An antibody against this site on ClpS, the Clp protease adapter from Paracoccaceae, faced a mixed chemical problem. Aromatic and proline side chains lay among charged residues and backbone polar groups, so covering the greasy parts risked taking water from polar atoms without giving them new partners.

Target sequence: MSEKVVLLPKTATRSAPARPALHRVLLVNDDFTPRDFVVTVLGAVFRMGPERARGVMLTAHRRGCCVVAVFTREVAETKAGQATAMGTRAGYPLRFTTEPEC

Starting Fv: VH: EVKLQESGPGLVAPSQSLSITCTVSGFSLSSDIFNWVRQPPGKGLEWLGMIYALGSIKYNSALKSRLSISKDNSKSQVFLKMNSLQTDDTARYYCARIEFVDPGTIEFYWGQGTSVTVSS VL: DIELTQSPASLAVSLGQRATISCRASKSSPNKDRNYMFWYQQKPGQPPKLLIYLVSKRSSGVPDRFWGSGSGTDFTLNIHPVEEEDAATYYCQHNLDGVFTFGAGTKLEIK

Modelled complex:
């Protein structure tokens, strides 16, 4: 299954043709997971460069959470689960969640 | 039942090194975070450092130059080494295990501690 | 570097009354929903026991007469009604980015 990111206007149309439902993946802040580990997970699971990963981590720290990526539902759930499991294996309370984009 | 047992030298001369071992029994978990905390007689708690499941370490910055924390997962042991002891390092030394049952549920397990006296 | 100022240093409370212990942090993070503020009880000759985690959640087996609250820089542990077994020293503790900071402790005595 290829990963797909589909950009749709969030407010542009209510009658758009049927497309795969999009879900955003969120990083939920915690203060136990080391910053370097979060950067590593964002790179490994979401292919995020280090500077963008640090920006996401900082936003989550300041705001409580941060959107990491947008995928189809099944891909978003798989990616969030993979990233959360990396934290669990390391003994961290690292959590990624999903929610509908629209 | 999970138990933590600290084992150390009891009495140490000034300027010598301290080595303490925390042995974990009851089951073997490689995903836990372990802390070292000390308490001088009649005083409060002072955090020394922690070791994460994958081996990265955080130290109390004021003591970092004298501390070394390590572990051996195959023996279910966590180690504390402290150099250049002085009399004010006299304390009870605890290991403590933190478990995140899920990201929002935390359990702490403390050993009984081992007493270390630094005296000539 | 977060410093914790715990007050009072000691407190004497009658059975059945309310004990309130304060912990003030030198820095705040008002936009955080997950604050790693902990409260511990320590009786003489025993290791600390976790009472409260994440500001207000009770650890397993902790009676509901213990509760924590607070936000920003100001946190409290409340005990009501106070019982004889509550005579102990209480510590607050904060974790930020893997660094632990303990308050100096509050000794609770029963009048």
């Amino acid at each position: 299954m290829s990963e797909k990111v589909v950009l749709l206007p969030k407010t542009a149309t209510r009658s758009a043709p049927a497309r795969p439902a999009l879900h955003r993946v969120l990083l939920v802040n915690d203060d136990f997971t080391p910053r370097d580990f979060v950067v590593t997970v964002l790179g490994a699971v979401f292919r995020m460069g280090p500077e963008r990963a640090r920006g996401v981590m900082l936003t989550a720290h300041r705001r409580g959470c941060c959107v990491v990526a947008v995928f189809t539902r099944e891909v978003a759930e798989t990616k969030a689960g993979q990233a959360t499991a990396m934290g669990t294996r390391a003994g961290y309370p690292l959590r990624f969640t999903t929610e509908p984009e629209c | 039942e999970v138990k933590l047992q600290e084992s150390g030298p009891g009495l140490v001369a000034p300027s010598q090194s301290l080595s303490i071992t925390c042995t974990v029994s009851g089951f073997s978990l490689s995903s836990d975070i372990f802390n070292w905390v000390r308490q001088p007689p009649g005083k409060g708690l002072e955090w020394l450092g922690m070791i994460y499941a994958l081996g990265s370490i955080k130290y109390n910055s004021a003591l970092k130059s004298r501390l070394s924390i390590s572990k051996d997962n195959s023996k279910s042991q966590v180690f504390l080494k402290m150099n250049s002891l002085q009399t004010d390092d006299t304390a009870r030394y605890y290991c403590a295990r933190i478990e995140f049952v899920d990201p929002g549920t935390i359990e702490f397990y403390w050993g009984q501690g081992t007493s270390v006296t630094v005296s000539s | 570097d977060i410093e914790l100022t715990q007050s009072p240093a000691s407190l004497a409370v009658s059975l059945g009354q309310r004990a309130t212990i304060s912990c003030r942090a030198s820095k705040s993070s008002p936009n955080k929903d997950r604050n790693y503020m902990f409260w511990y009880q320590q009786k003489p000759g025993q290791p600390p026991k976790l009472l409260i985690y994440l500001v207000s959640k009770r650890s397993s087996g902790v009676p509901d007469r213990f509760w924590g609250s607070g936000s920003g820089t100001d946190f409290t542990l409340n005990i009501h009604p106070v019982e004889e077994e509550d005579a102990a020293t209480y510590y607050c503790q904060h974790n930020l980015d893997g660094v632990f900071t303990f308050g100096a402790g509050t000794k609770l005595e029963i009048k």

All structures and outcomes below came from computation, and no affinity was measured. Numbering is sequential along each chain, without an antibody scheme.

## Variant 1

According to the structural model, heavy-chain F100I with light-chain Y36R decreased binding relative to the starting design. Both original rings had touched target Phe32, with heavy-chain Phe100 also reaching target Pro93, and light-chain Tyr36 target Asp30 and Asp31. The variant could not be placed reliably, so lost aromatic packing was only a plausible explanation.

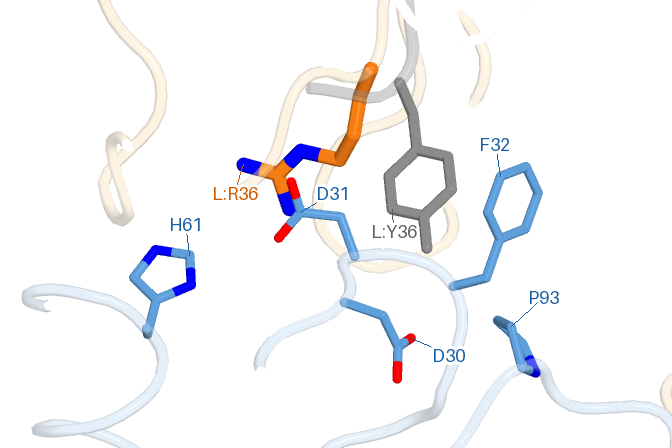
Light-chain Y36R is overlaid on the earlier pose, with the old side chain gray, the new one orange, and target residues including Asp30, Asp31 and Phe32 blue. Here and below, any dashes link polar atoms that lie close in one sampled model; a bond that most other predictions lack is treated as absent in the text.

## Variant 2

What heavy-chain S31G and Y52K did to predicted binding was weaken it. Ser31 had only grazed the target, whereas Tyr52 had hydrogen-bonded to the backbone of target Phe32 and rested against Pro34 and Tyr92. A flexible cation probably substituted poorly for that ring, although no dependable structure emerged.

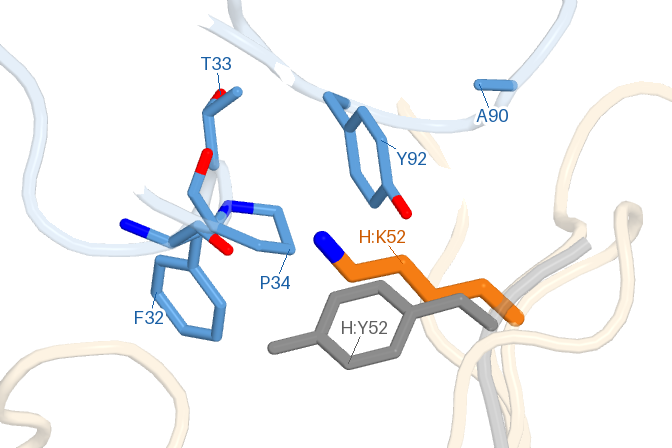
Heavy-chain Y52K is shown on the earlier pose beside target Phe32, Pro34 and Tyr92.

## Variant 3

Heavy-chain Y52F with light-chain R34F seemed to hurt in the model. The first replacement removed the hydroxyl available to bond with the target Phe32 backbone, and the second removed a positive charge beside target Asp30. Either loss could have mattered, and the new contacts remained uncertain.

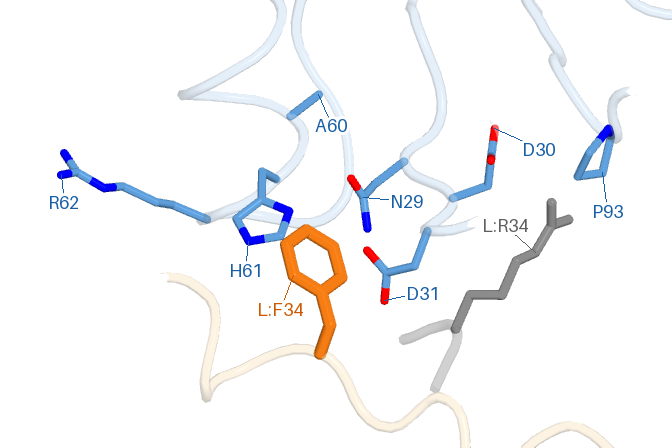
Light-chain R34F is laid onto the earlier pose near target Asp30, Asp31 and His61.

## Variant 4

This variant combined heavy-chain A53L and F100L with light-chain G98N, and the computed verdict was destabilizing for binding. Heavy-chain Ala53 had touched target Ala90, while light-chain Gly98 had made a backbone hydrogen bond with target Asp31. Enlarging both may have caused crowding, just as the ring against target Phe32 and Pro93 was removed. No trustworthy pose was available to check this.

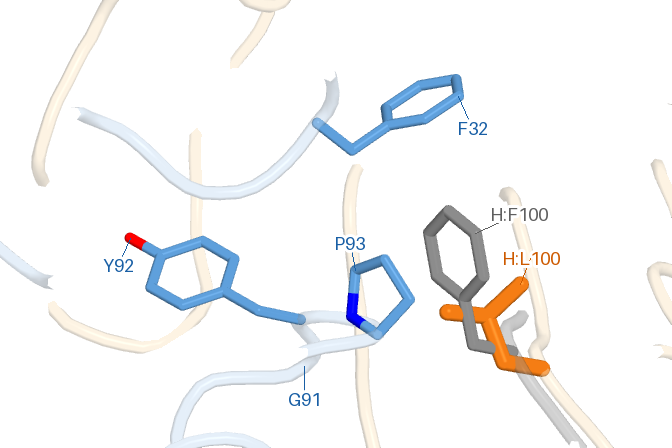
Heavy-chain F100L is superposed on the earlier pose with target Phe32, Tyr92 and Pro93.

## Variant 5

Once heavy-chain A53Y and P103K and light-chain N31D were in the sequence, predicted affinity was lower. Heavy-chain position 53 again gained bulk beside target Ala90, and the proline that had met target Pro93 and Arg95 became a potentially repelling cation. Light-chain Asn31 had merely brushed target His61. With the binding geometry unresolved, the cause stayed open.

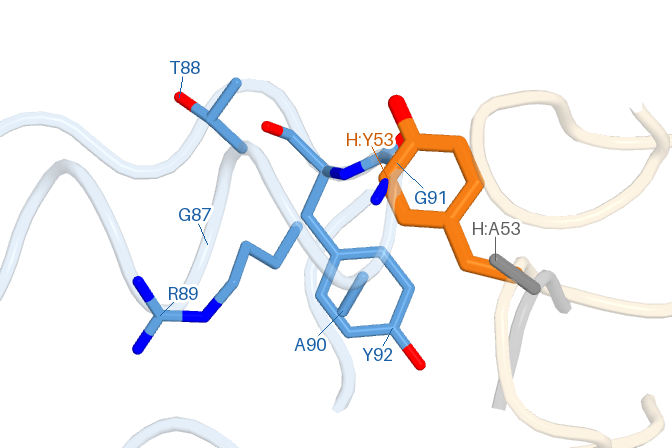
Heavy-chain A53Y is drawn on the earlier pose near target Arg89, Ala90 and Gly91.

## Variant 6

According to the model, heavy-chain Y52F and F100Y decreased binding, so the starting design remained the current lead. One hydroxyl left a hydrogen-bonding position, and another appeared against nonpolar target Phe32 and Pro93. Keeping both rings was apparently insufficient, though the model settled on no clear arrangement.

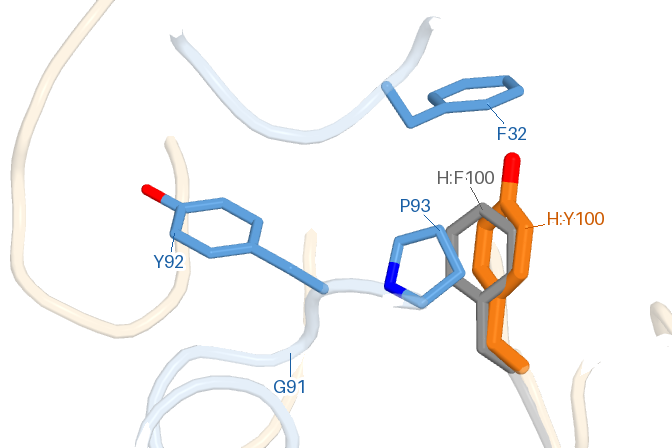
Heavy-chain F100Y is overlaid on the earlier pose beside target Phe32 and Pro93.

## Variant 7

What heavy-chain Y52D and A53G plus light-chain G98A did to predicted binding was strengthen it greatly, making this the current lead. Heavy-chain Asp52 hydrogen-bonded to target Tyr92, replacing the tyrosine's bond to target Phe32. Heavy-chain Gly53 exchanged packing on target Ala90 for a backbone-to-backbone hydrogen bond with it. At light-chain position 98, the backbone bond moved from target Asp31 to Phe32, and alanine nestled against Phe32 and Pro34.

Heavy-chain Ile33, Met50 and Lys58 also gained contacts with target Phe32, Tyr92 and Pro34, respectively. Light-chain Asp97 escaped a like-charge approach to target Asp31, although heavy-chain Pro103 lost target Pro93 and light-chain Phe38 lost target Phe32. Smaller CDR-H2 side chains plausibly allowed closer seating, but no single replacement could be credited.

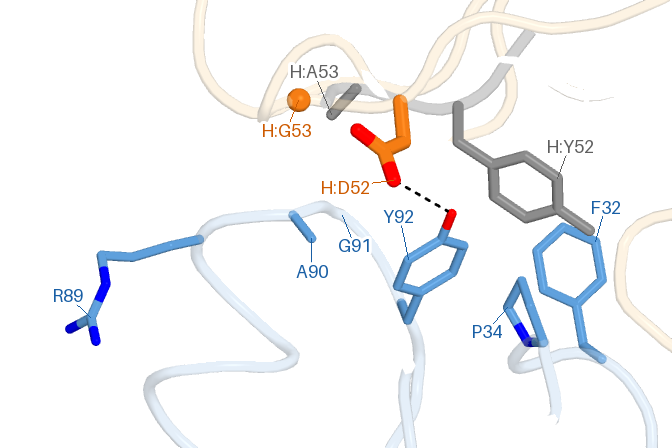
Heavy-chain Y52D and A53G appear with target Phe32, Ala90 and Tyr92.

## Variant 8

Heavy-chain D32V with light-chain F100A seemed to help predicted binding, and both were carried into the current lead. Heavy-chain Val32 lightly touched target Ala90 and Gly91, where aspartate had made no lasting contact. Light-chain Ala100 gave up a marginal contact with target Phe32. Removing a charge near the interface may have helped, but these faint contacts explained little.

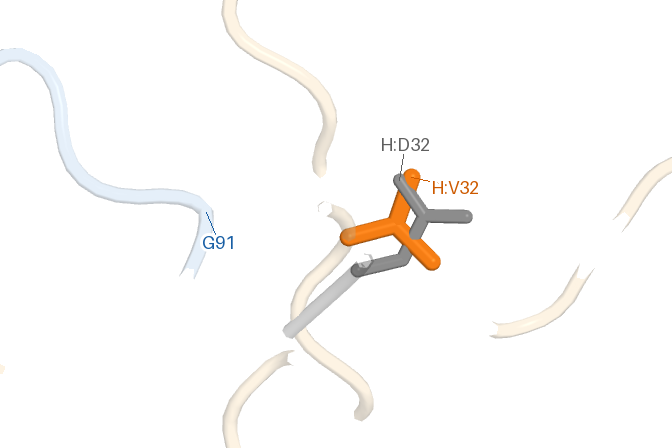
Heavy-chain D32V is shown near target Gly91.

## Variant 9

For heavy-chain D52K with light-chain R34K, the computed verdict was strongly destabilizing for binding. Heavy-chain Asp52 had touched target Ala90 and hydrogen-bonded to Tyr92, whereas light-chain Arg34 had only skimmed target Asn29 through Asp31. The charge reversal was the likelier culprit, since lysine is longer and cannot accept a hydrogen bond, but no credible complex was obtained.

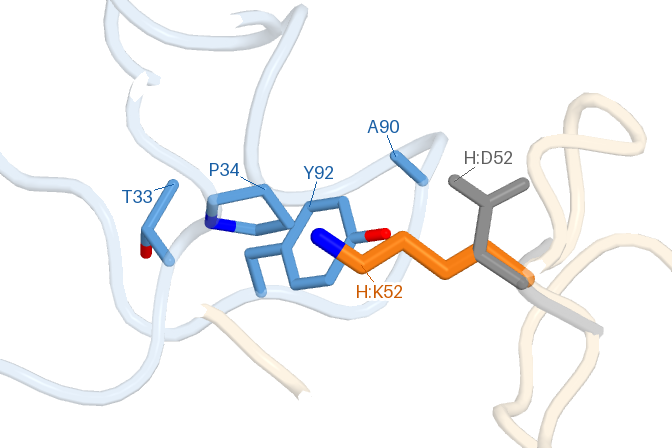
Heavy-chain D52K is placed on the earlier pose near target Pro34, Ala90 and Tyr92.

## Variant 10

Once heavy-chain S30T and light-chain K32R were in place, expected affinity was essentially unchanged. Both replacements were conservative, and neither position engaged the target consistently before or after. The current lead stayed.

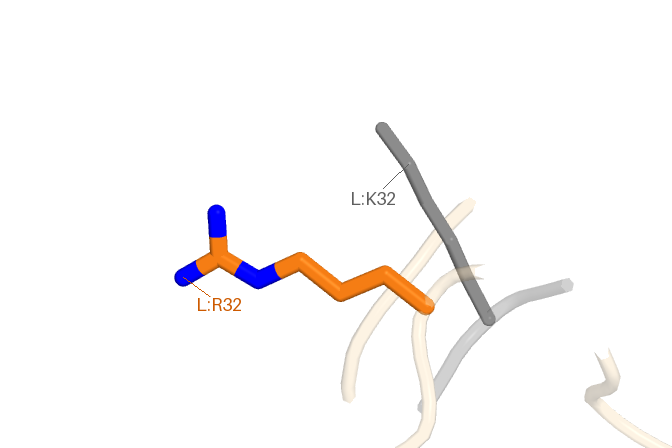
Light-chain K32R is shown with no target residue close enough to draw.

## Variant 11

According to the model, heavy-chain S31G and G104D with light-chain K32R left binding about the same and were not kept. Heavy-chain Gly31 traded glancing contacts for a backbone hydrogen bond with target Arg89, while the other two positions stayed disengaged. A new hydrogen bond may only repay the cost of displacing water.

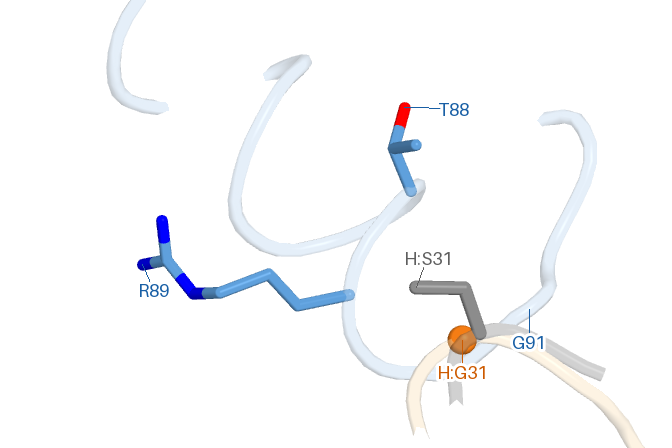
Heavy-chain S31G appears beside target Thr88, Arg89 and Gly91.

## Variant 12

What heavy-chain I98Y with light-chain N31D and N95P did to modelled binding was weaken it sharply. Heavy-chain position 98 and light-chain position 95 both lost target Phe32, and the pose shifted. Heavy-chain Ile33 also left that ring, and heavy-chain Asp52 let go of target Tyr92. New contacts, including a salt bridge from light-chain Asp31 to target Arg35, apparently could not compensate for the disrupted core.

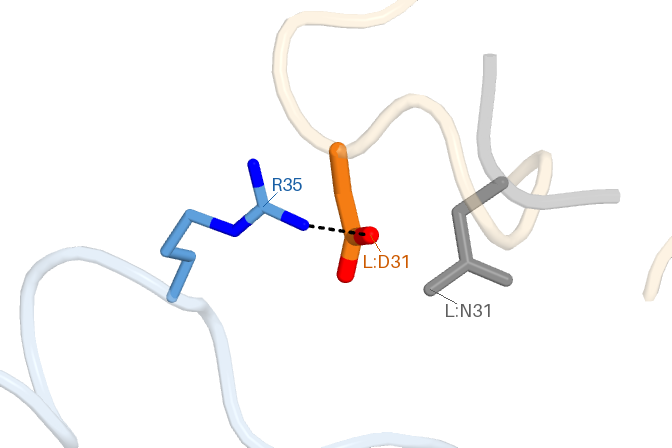
Light-chain N31D is shown with target Arg35, the old binder laid onto the new pose.

## Variant 13

Heavy-chain I33L with light-chain N95K seemed to hurt computed binding. The leucine still met target Phe32, Gly91 and Tyr92, and the lysine still met Phe32. However, heavy-chain Ile98 lost target Phe32 and light-chain Tyr36 lost target Pro93, suggesting that the new shapes disturbed neighbouring packing.

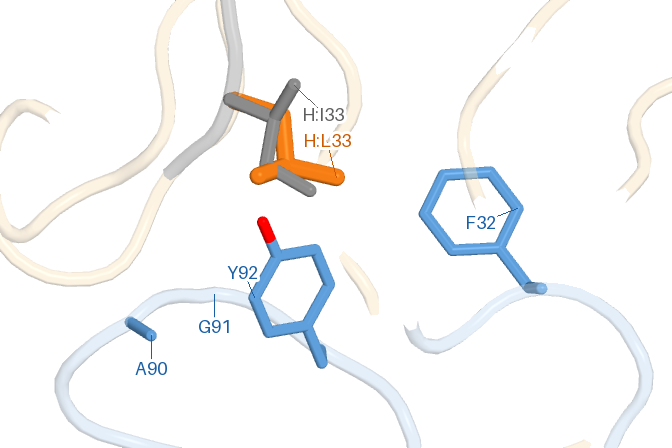
Heavy-chain I33L is drawn with target Phe32, Gly91 and Tyr92.

## Variant 14

For heavy-chain G104D with light-chain K32R and S59A, the predicted verdict was roughly neutral, and the current lead was retained. None of these positions held a persistent target contact in either form. Light-chain Tyr36 again lost target Pro93, so that contact probably mattered little.

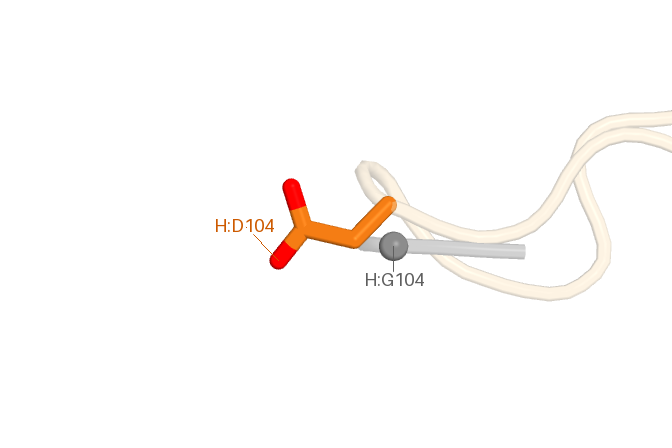
Heavy-chain G104D appears without any target residue in drawing range.

## Variant 15

Once heavy-chain S31G and I98L and light-chain A98G were introduced, predicted affinity was about unchanged, and none was kept. Heavy-chain Gly31 again bonded to target Arg89, heavy-chain Leu98 preserved packing on target Phe32, and heavy-chain Leu54 gained target Phe37. Light-chain Gly98 lost target Pro34 but kept its backbone bond to Phe32, suggesting that the alanine methyl was dispensable in this setting.

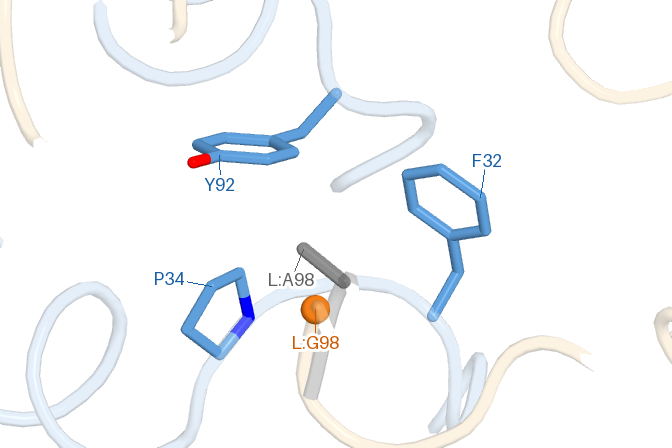
Light-chain A98G is shown beside target Phe32, Pro34 and Tyr92.

## What the predictions favored

The best design was variant 8, predicted to bind far better than the start. It carried heavy-chain D32V, Y52D and A53G with light-chain G98A and F100A.

Final sequence: VH: EVKLQESGPGLVAPSQSLSITCTVSGFSLSSVIFNWVRQPPGKGLEWLGMIDGLGSIKYNSALKSRLSISKDNSKSQVFLKMNSLQTDDTARYYCARIEFVDPGTIEFYWGQGTSVTVSS VL: DIELTQSPASLAVSLGQRATISCRASKSSPNKDRNYMFWYQQKPGQPPKLLIYLVSKRSSGVPDRFWGSGSGTDFTLNIHPVEEEDAATYYCQHNLDAVATFGAGTKLEIK

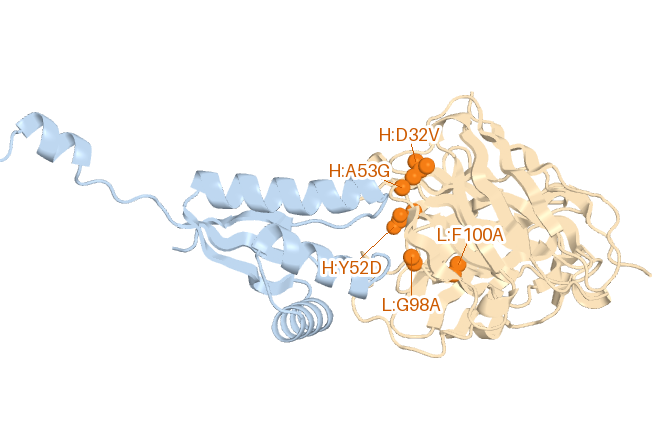
The final complex shows the target in pale blue and the binder in pale orange, with side chains that differ from the start as orange spheres.

The predictions favored enclosing target Phe32 with aliphatic side chains at heavy-chain 33 and 98, aromatic rings at heavy-chain 100 and light-chain 36, and a compact asparagine at light-chain 95. Beside that core, they favored a short hydrogen-bond acceptor at heavy-chain 52 for target Tyr92, glycine at heavy-chain 53 for the target Ala90 backbone, and alanine or glycine at light-chain 98 for the target Phe32 backbone. Light-chain Asp97 added hydrogen bonds to the backbone of target Asp31 and Arg35, and heavy-chain Lys58 formed a salt bridge with target Asp36.

The choices to avoid, all tested only in combinations, were lysine at heavy-chain 52, bulk at heavy-chain 53, replacing heavy-chain Phe100, tyrosine at heavy-chain 98, and proline or lysine at light-chain 95. Peripheral replacements generally offered little, and a new salt bridge did not appear worth sacrificing the fit around target Phe32 and Tyr92.